Client: The target is an ArgP/LysG family DNA-binding transcriptional regulator from Vogesella: MLDSKLLLTLASVIETNGFERAAAQLGITQSAVSQRIKQLESLLGQPLLIRSQPIEATSVGKTLLQHYKQIKMLELDLMQHLKPESRDGVLNILSIGADADSLSCWLIPALLPLMHQHDLQLRILPGEHLPDPATAQCPAHLCGWLSHNSSTIHGSQCLYLGDIHYQCVCTPAYLQRHFSDGIHAASLASAHAVVLHGQHARHALYLQQALSYTGDFPYSSVPTPEAMLTLIRAGLAYGLMPQEYLEHISQEAGLTTLAPPLSLPLYWHHWRAEPAIAKALGEALLSARQVRGDTLNHILTAIDARSD

The starting design is a 64-residue minibinder: SRIERMRRDLKGIARAVFRVYNEERARLGPEDEEEREELERALDFAIEAFMRGAEAINRLARAQ

This is the structural model for those sequences.
């Protein structure tokens, strides 16, 4: 069983970047700090620190620190329930992983009610900070993350949030210039695409599935849907744009679709043991992505029978 | 009134059914296609029943 004072000691060494500073913070000797770290390393059978500048945790050490921080969040949540008059000691910083598409379309509006209610500080981290199921690495202190991959890591679950729908778009002039003889291998090999950073494989898969094309293609890579749209509207590229983004900005005029749409499932990944605030965040996302929401609203309206 | 109670109760049941539907659908992945199709058919049946219930309540309300 992991002793919380050992975990606190590990956290303090990392936070203060030093055994002596950790000892001062904890009110114990530096030798006691060293003994606690050795005790924890002995329990796990491997090193937990890399003696560098700054001092870094090993892979296992990072896993322990993430676990400890989740325990601390649960303890703070409990104390807030037991002593609700105190504002100090409430941890309202939540880190989540999210893709640029969700950020640009629906994610922030979905979270606004929660942020109004809880004085919440969000840390939204891009794709390179997301956990990798193959390595079980979790590089950030995420309370949850969005992914198109349903594969979970140990201690987590995922919830299906419905699909994200993409349109393959360009200007009519781009279409005429590059696809006047049709969409085929030669035209796809030469027409300049724009992809969202980290999403080259998505574009390649789309060309294979929708257009039966497996070759290389020229492309620009940009970090946001806004930058993608700028290149597309300038007649410099074609690309996959979220349908919801295009509808939200009401600016699909001057664009044409050149190929079938793409739909990808979206999942919210979260820890099985999570504080109430993190659970509320996940529920807000689920509510915002509610499948058949229009149908429910229609039923509720019909039941009210407002003949006015 | 009794009509207002019936509306409130039916709306509550509709919300609960859709909440359960959303929770069950969220557990299913791409490989669960058969189970997902069964879930959608069950919801379609429930939707029809809610619309018939709404019509019945509204008919009762007009008849006083």
């Amino acid at each position: 069983m992991l002793d919380s004072k050992l975990l606190l000691t590990l956290a303090s060494v990392i936070e203060t970047n030093g055994f002596e500073r950790a000892a001062a913070q904890l009110g114990i000797t530096q030798s006691a700090v060293s003994q606690r770290i050795k005790q924890l390393e002995s329990l796990l059978g491997q090193p937990l620190l890399i003696r560098s500048q700054p001092i870094e945790a090993t892979s296992v050490g990072k896993t322990l620190l993430q676990h400890y921080k989740q325990i601390k969040m649960l303890e703070l949540d409990l104390m807030q329930h037991l002593k609700p008059e105190s504002r100090d000691g409430v941890l309202n910083i939540l880190s989540i992983g999210a893709d640029a598409d969700s950020l640009s379309c629906w994610l922030i509006p979905a979270l606004l009610p929660l942020m109004h209610q809880h004085d919440l500080q969000l840390r939204i981290l891009p794709g390179e900070h997301l956990p990798d199921p193959a390595t079980a690495q979790c590089p950030a202190h995420l309370c949850g993350w969005l992914s198109h991959n349903s594969s979970t890591i140990h201690g987590s679950q995922c919830l299906y949030l419905g699909d994200i729908h993409y349109q393959c778009v360009c200007t009519p002039a781009y279409l005429q210039r590059h696809f006047s003889d049709g969409i085929h291998a030669a035209s796809l090999a030469s027409a300049h695409a724009v992809v969202l950073h980290g999403q080259h494989a998505r574009h390649a898969l789309y060309l294979q599935q929708a257009l039966s094309y497996t070759g290389d293609f020229p492309y620009s890579s940009v970090p946001t849907p806004e930058a993608m749209l700028t290149l597309i509207r300038a007649g410099l590229a074609y690309g996959l744009m979220p349908q919801e983004y295009l509808e939200h900005i009401s600016q699909e005029a001057g664009l044409t679709t050149l190929a079938p749409p793409l739909s990808l499932p979206l999942y919210w990944h979260h820890w099985r043991a999570e504080p109430a605030i993190a659970k509320a965040l996940g529920e807000a996302l689920l509510s915002a992505r509610q499948v058949r929401g229009d149908t429910l609203n229609h039923i509720l309206t019909a039941i009210d029978a407002r003949s006015d | 009134s009794r009509i207002e109670r019936m509306r409130r109760d039916l709306k509550g049941i509709a919300r609960a059914v859709f909440r359960v539907y959303n929770e069950e659908r969220a557990r299913l992945g791409p490989e669960d296609e058969e189970e997902r199709e069964e879930l959608e058919r069950a919801l379609d049946f429930a939707i029809e029943a809610f619309m018939r219930g709404a019509e019945a309540i509204n008919r009762l309300a007009r008849a006083q």

Consultant: All structures and binding effects here are computed predictions, untested by experiment.

Client: What does Ile47Ala, in the binder's second helix, do in the first round?

Consultant: Predicted affinity increases, and this design becomes the template, the basis for further substitutions. Ile47 rests against target Thr295 and Ile299, which alanine only grazes. Elsewhere, binder Ala26 loses its backbone hydrogen bond to target Tyr160, while binder Asn22 gains hydrogen bonds to target Gln290 and Val291. The smaller side chain may let the helices settle differently.

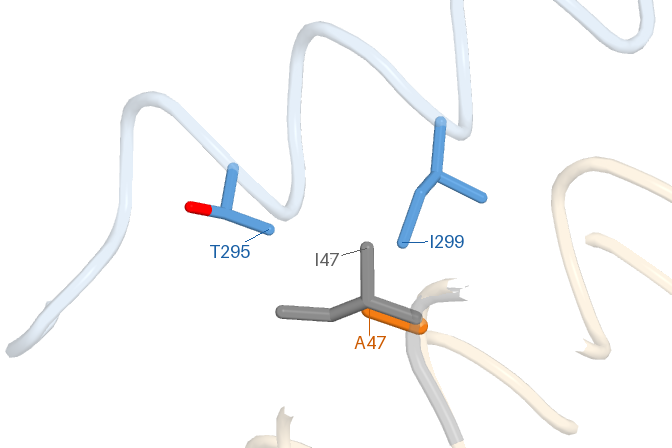
Ile47Ala, with the old side chain in gray, the new one in orange, and target Thr295 and Ile299 in blue. Throughout, dashed lines are the polar contacts of just the one model drawn; the text follows the consensus of the predictions, so the two can differ.

Client: And Arg15Tyr, in the first helix?

Consultant: The modelled interaction gets weaker, so the template stays. Arginine touches target Tyr160, whereas tyrosine lies against target Leu296 and Leu300, and binder Asn22 loses its hydrogen bond to target Gln290. The ring reaches hydrophobic surface but may be too bulky for it.

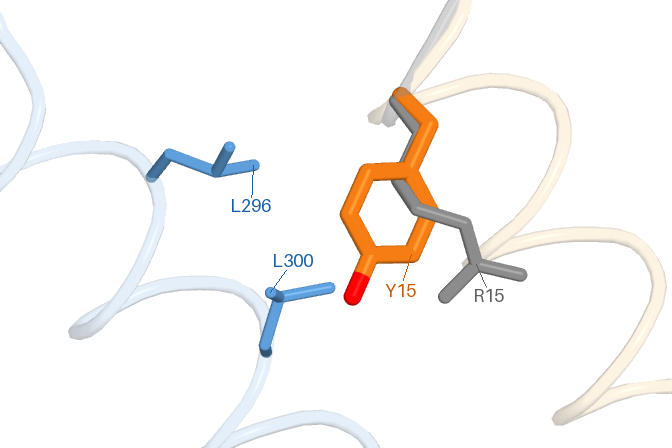
Arg15Tyr beside target Leu296 and Leu300.

Client: What about Arg15Val + Phe18Asn + Tyr21Val?

Consultant: This is expected to be a stronger binder and becomes the template. Val15 keeps the contact with target Tyr160 and adds Tyr267 and Leu296. Asn18 retains only Leu296 of phenylalanine's target partners, and Val21 gives up tyrosine's contacts with target Val291 and Arg292. Binder Lys11 gains a hydrogen bond to the backbone of target Ser150, and binder Arg19 a salt bridge to target Asp163. This round alone cannot show which substitution helps.

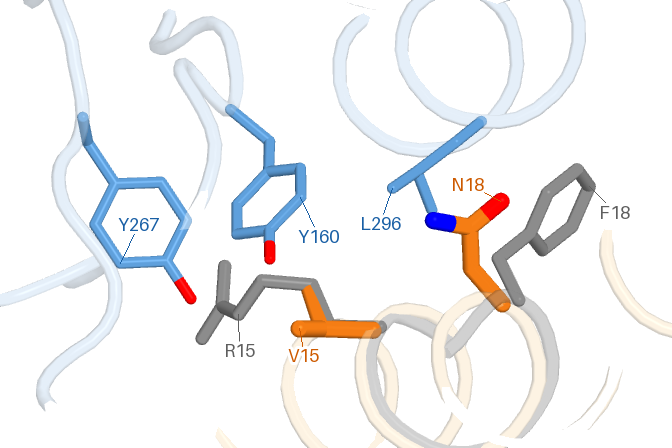
Arg15Val and Phe18Asn with target Tyr160, Tyr267 and Leu296.

Client: What happens when Asn18Phe puts the original residue back?

Consultant: The modelled interaction gets stronger, and Phe18 joins the template. Asparagine reaches only Leu296 on the target helix, while the ring spans Thr295, Leu296 and Ile299, a largely nonpolar patch. The previous round's gain therefore probably comes despite Asn18.

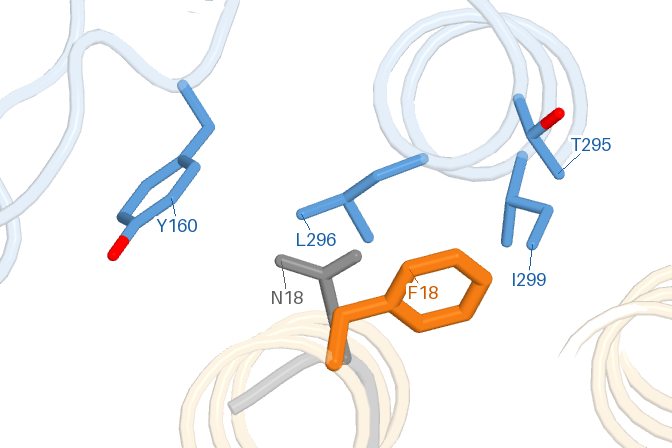
Asn18Phe with target Tyr160, Thr295, Leu296 and Ile299.

Client: How does Phe18Met compare?

Consultant: Predicted affinity decreases, so Phe18 stays. Like asparagine, methionine touches target Leu296 but misses Thr295 and Ile299. Being hydrophobic seems insufficient here, and the ring's broad, rigid shape probably matters too.

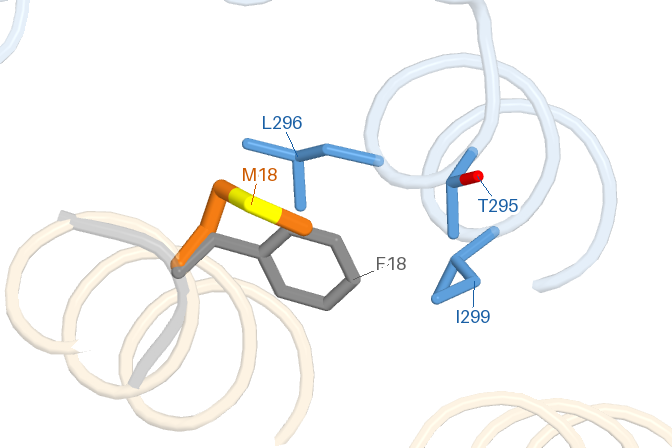
Phe18Met beside target Thr295, Leu296 and Ile299.

Client: Back in the second helix, what does Ala47Leu do?

Consultant: It is predicted to be harmful, and the template keeps alanine. Leucine makes fuller contact with target Thr295 and Ile299, as isoleucine does, but binder Val15 loses target Leu300. Both larger residues fare worse than alanine, suggesting that bulk here compromises the fit elsewhere.

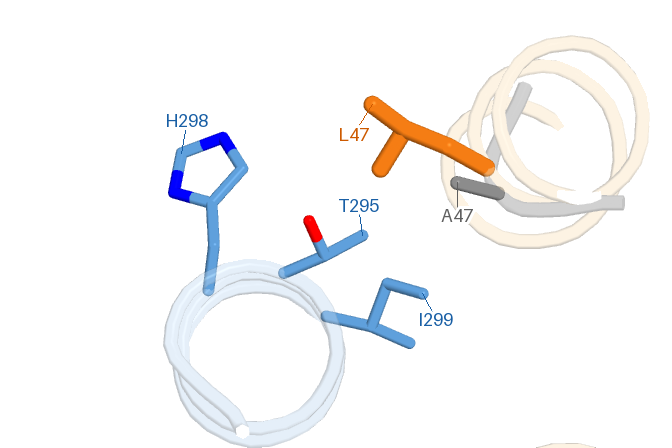
Ala47Leu with target Thr295, His298 and Ile299.

Client: And Val15Phe?

Consultant: That is expected to be a much weaker binder and is set aside. Valine nestles among target Tyr160, Tyr267, Leu296 and Leu300. With phenylalanine the binder cannot be placed reliably, so there are no new contacts to interpret, though crowding is a plausible cause.

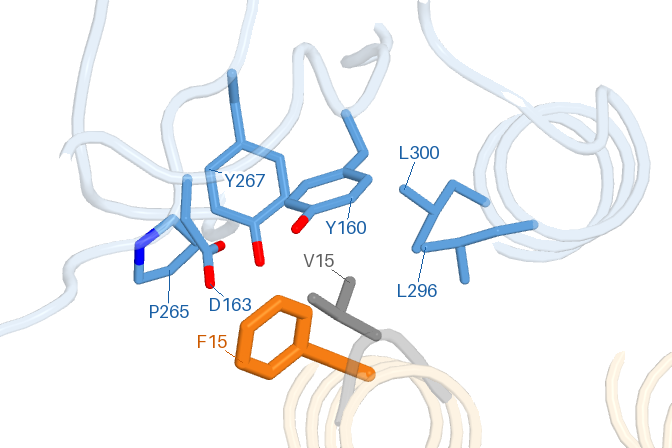
Val15Phe with target residues including Tyr160, Tyr267, Leu296 and Leu300.

Client: What comes of Glu4Tyr + Met51Ala + Asn58Glu?

Consultant: Predicted affinity decreases sharply, and none of them is kept. Tyr4 loses glutamate's salt bridge to target Arg306 and only brushes Asp308. Ala51 gives up methionine's contacts with target His298, Ile299 and Ala302. Glu58 trades a hydrogen bond to the backbone of target Ala302 for its own salt bridge to Arg306. The lost packing may be costly, but the three effects cannot be separated.

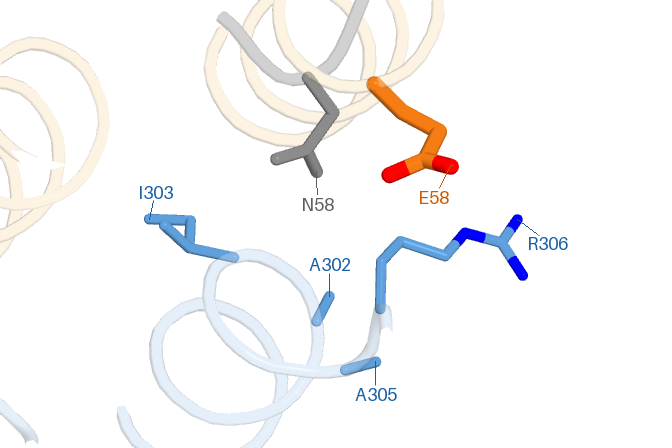
Asn58Glu with target Ala302, Ile303, Ala305 and Arg306.

Client: What does the reversion Val15Arg do?

Consultant: The modelled interaction gets much weaker, so valine stays. Of valine's target partners, arginine keeps only Leu300. The binder shifts, breaking the bonds from its Lys11 and Arg19 to target Ser150 and Asp163. This round isolates position 15 and supports a real contribution from valine, probably because it is compact and nonpolar.

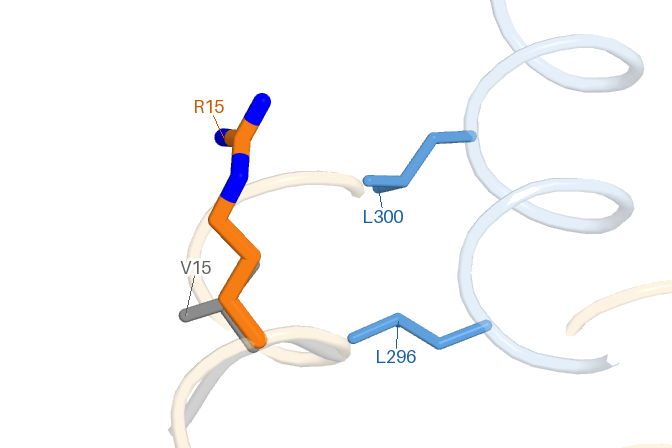
Val15Arg beside target Leu296 and Leu300.

Client: How about Arg8Tyr + Leu10Phe + Ala54Leu?

Consultant: Together they are predicted to be very harmful, and the template is unchanged. In the template, binder Arg8 skims target Ser150 and Ser151, binder Leu10 meets target Ile303, and binder Ala54 sits against target Ala302 and Ile303. The variant has no dependable bound arrangement. Larger side chains might collide around Ile303, but no single substitution can be blamed.

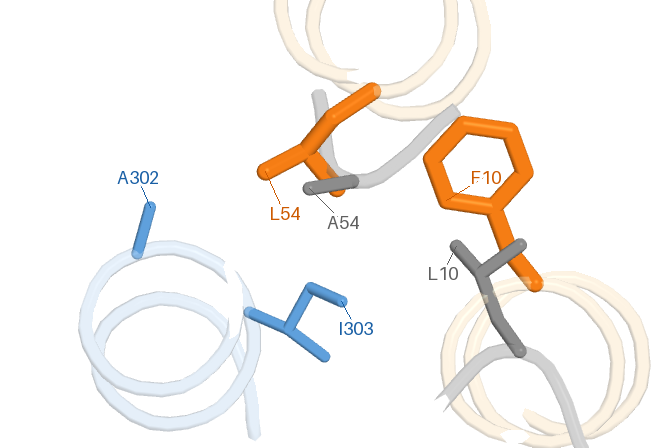
Ala54Leu and Leu10Phe with target Ala302 and Ile303.

Client: What does Ala14Val do in the first helix?

Consultant: The design is expected to be a weaker binder, so Ala14 remains. Alanine lightly touches target Leu296 and Ile299, while valine presses against Ile299 and Leu300. However, binder Val15 loses both target leucines, and binder Lys11 loses its packing against target Asp304. The added bulk seems to gain contact at its neighbours' expense.

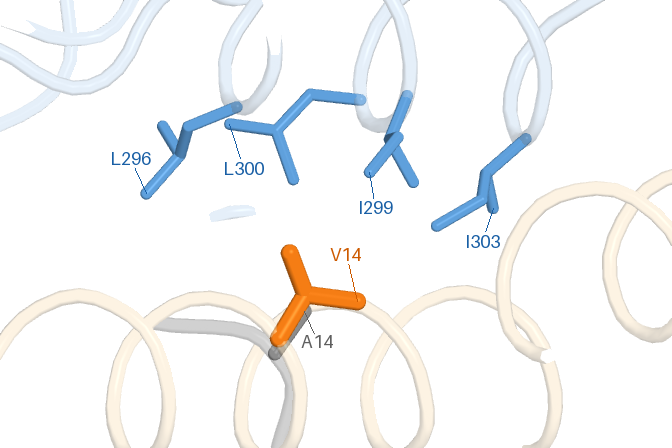
Ala14Val with target Leu296, Ile299, Leu300 and Ile303.

Client: And Arg7Asp?

Consultant: Predicted affinity decreases greatly, and arginine is retained. Binder Arg7 lies near the positive charge of target Arg306, so an acid might look attractive. Yet it also rests against target Arg306 and Ile303 and hydrogen-bonds to the Ile303 backbone. The variant gives no trustworthy complex, perhaps because aspartate is short and cannot donate that bond.

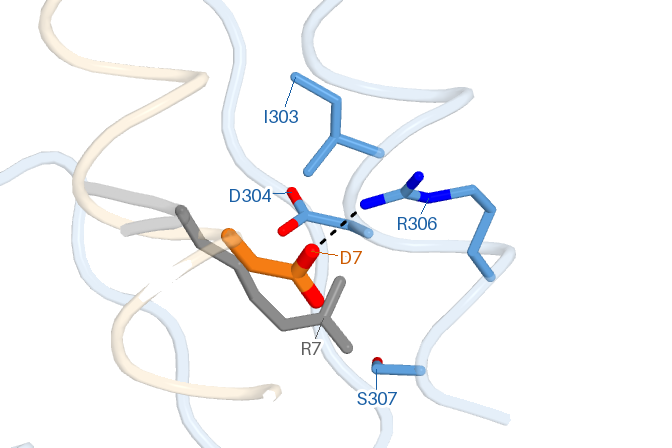
Arg7Asp with target Ile303, Asp304, Arg306 and Ser307.

Client: What about Lys11Leu, one helical turn along?

Consultant: It is predicted to be very harmful and is dropped. Lysine lies along target Leu300 and Ile303, forms a salt bridge with Asp304 and hydrogen-bonds to the Ser150 backbone. Leucine can make neither polar link, which may explain why the binder finds no convincing position.

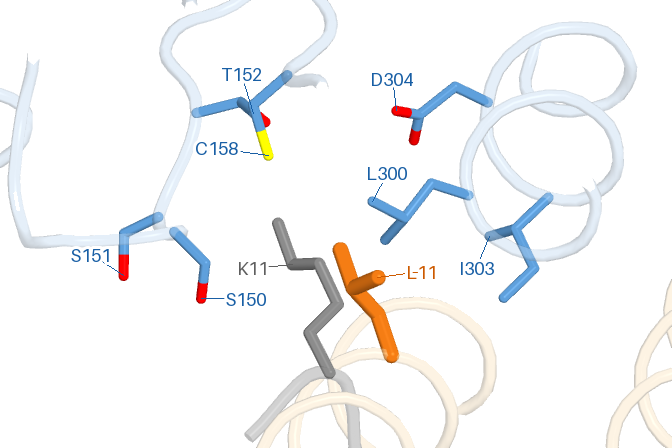
Lys11Leu with target residues including Ser150, Leu300, Ile303 and Asp304.

Client: And Lys11His?

Consultant: The modelled interaction again gets much weaker, so Lys11 stays. Histidine touches target Ser150 and Leu300 but loses Ile303, the salt bridge and the hydrogen bond. Binder Val15 also loses target Tyr160 and Leu296. Both replacements point to a need for lysine's reach and positive charge.

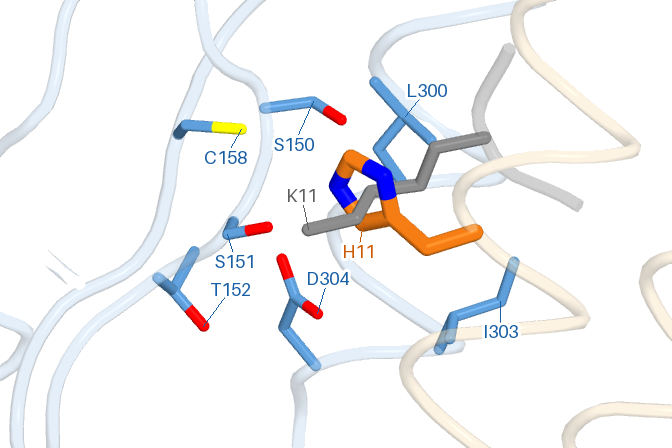
Lys11His with target residues including Ser150, Leu300, Ile303 and Asp304.

Client: What does Arg8Ile do?

Consultant: It is predicted to be harmless but brings no clear gain, so the template keeps Arg8. Arginine hardly reaches the target loop at Ser150 and Ser151, while isoleucine settles against Ser151. This position appears peripheral.

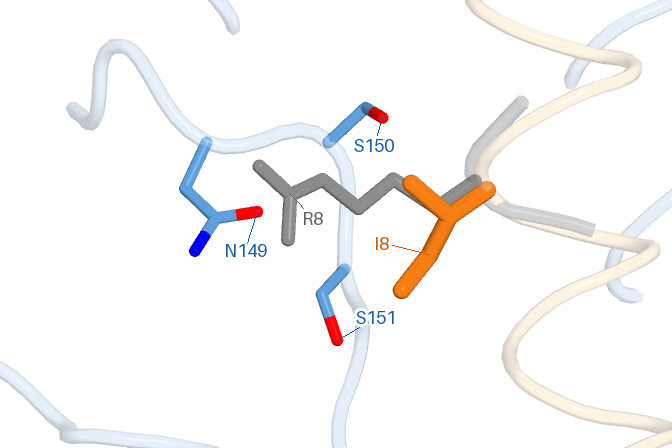
Arg8Ile beside target Asn149, Ser150 and Ser151.

Client: Which design is best overall?

Consultant: The template carrying Arg15Val + Tyr21Val + Ile47Ala, whose interface is modelled with confidence. It is expected to be a much stronger binder than the starting design, and its sequence is: SRIERMRRDLKGIAVAVFRVVNEERARLGPEDEEEREELERALDFAAEAFMRGAEAINRLARAQ

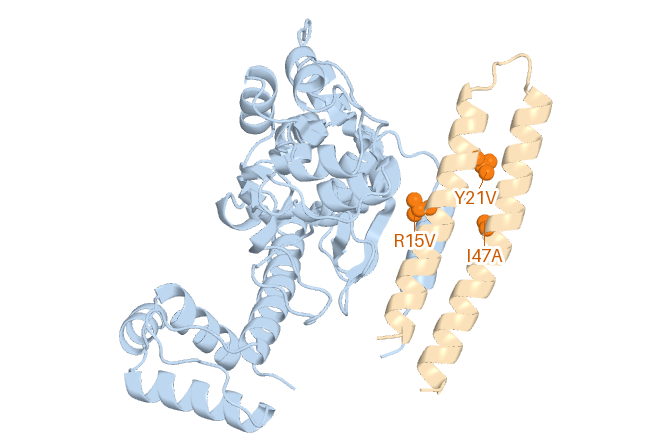
The final complex, with the target in pale blue, the binder in pale orange and the side chains changed from the start as orange spheres.

Client: So what does this target want from a binder?

Consultant: The predictions favor two helices fitted closely against the target helix from Thr295 to Asp304. On the binder's first helix, they favor a compact hydrophobic Val15 among the target's Tyr160, Tyr267, Leu296 and Leu300, and an aromatic Phe18 across target Thr295, Leu296 and Ile299. Long, positive side chains suit binder positions 7 and 11, where Arg7 bonds to the backbone of target Ile303 and Lys11 links target Ser150 and Asp304.

The modelled interface also includes salt bridges from binder Glu4 and Arg19, nonpolar contacts from binder Leu10, Phe50, Met51 and Ala54, and a hydrogen bond from binder Asn58, though none of these is varied alone.

The predictions favor keeping alanine at binder positions 14 and 47, and avoiding aromatic rings or arginine at 15, loss of the ring at 18, aspartate at 7, and leucine or histidine at 11. A larger side chain can touch more of the target and still lower predicted affinity, so each substitution is best judged across the whole interface.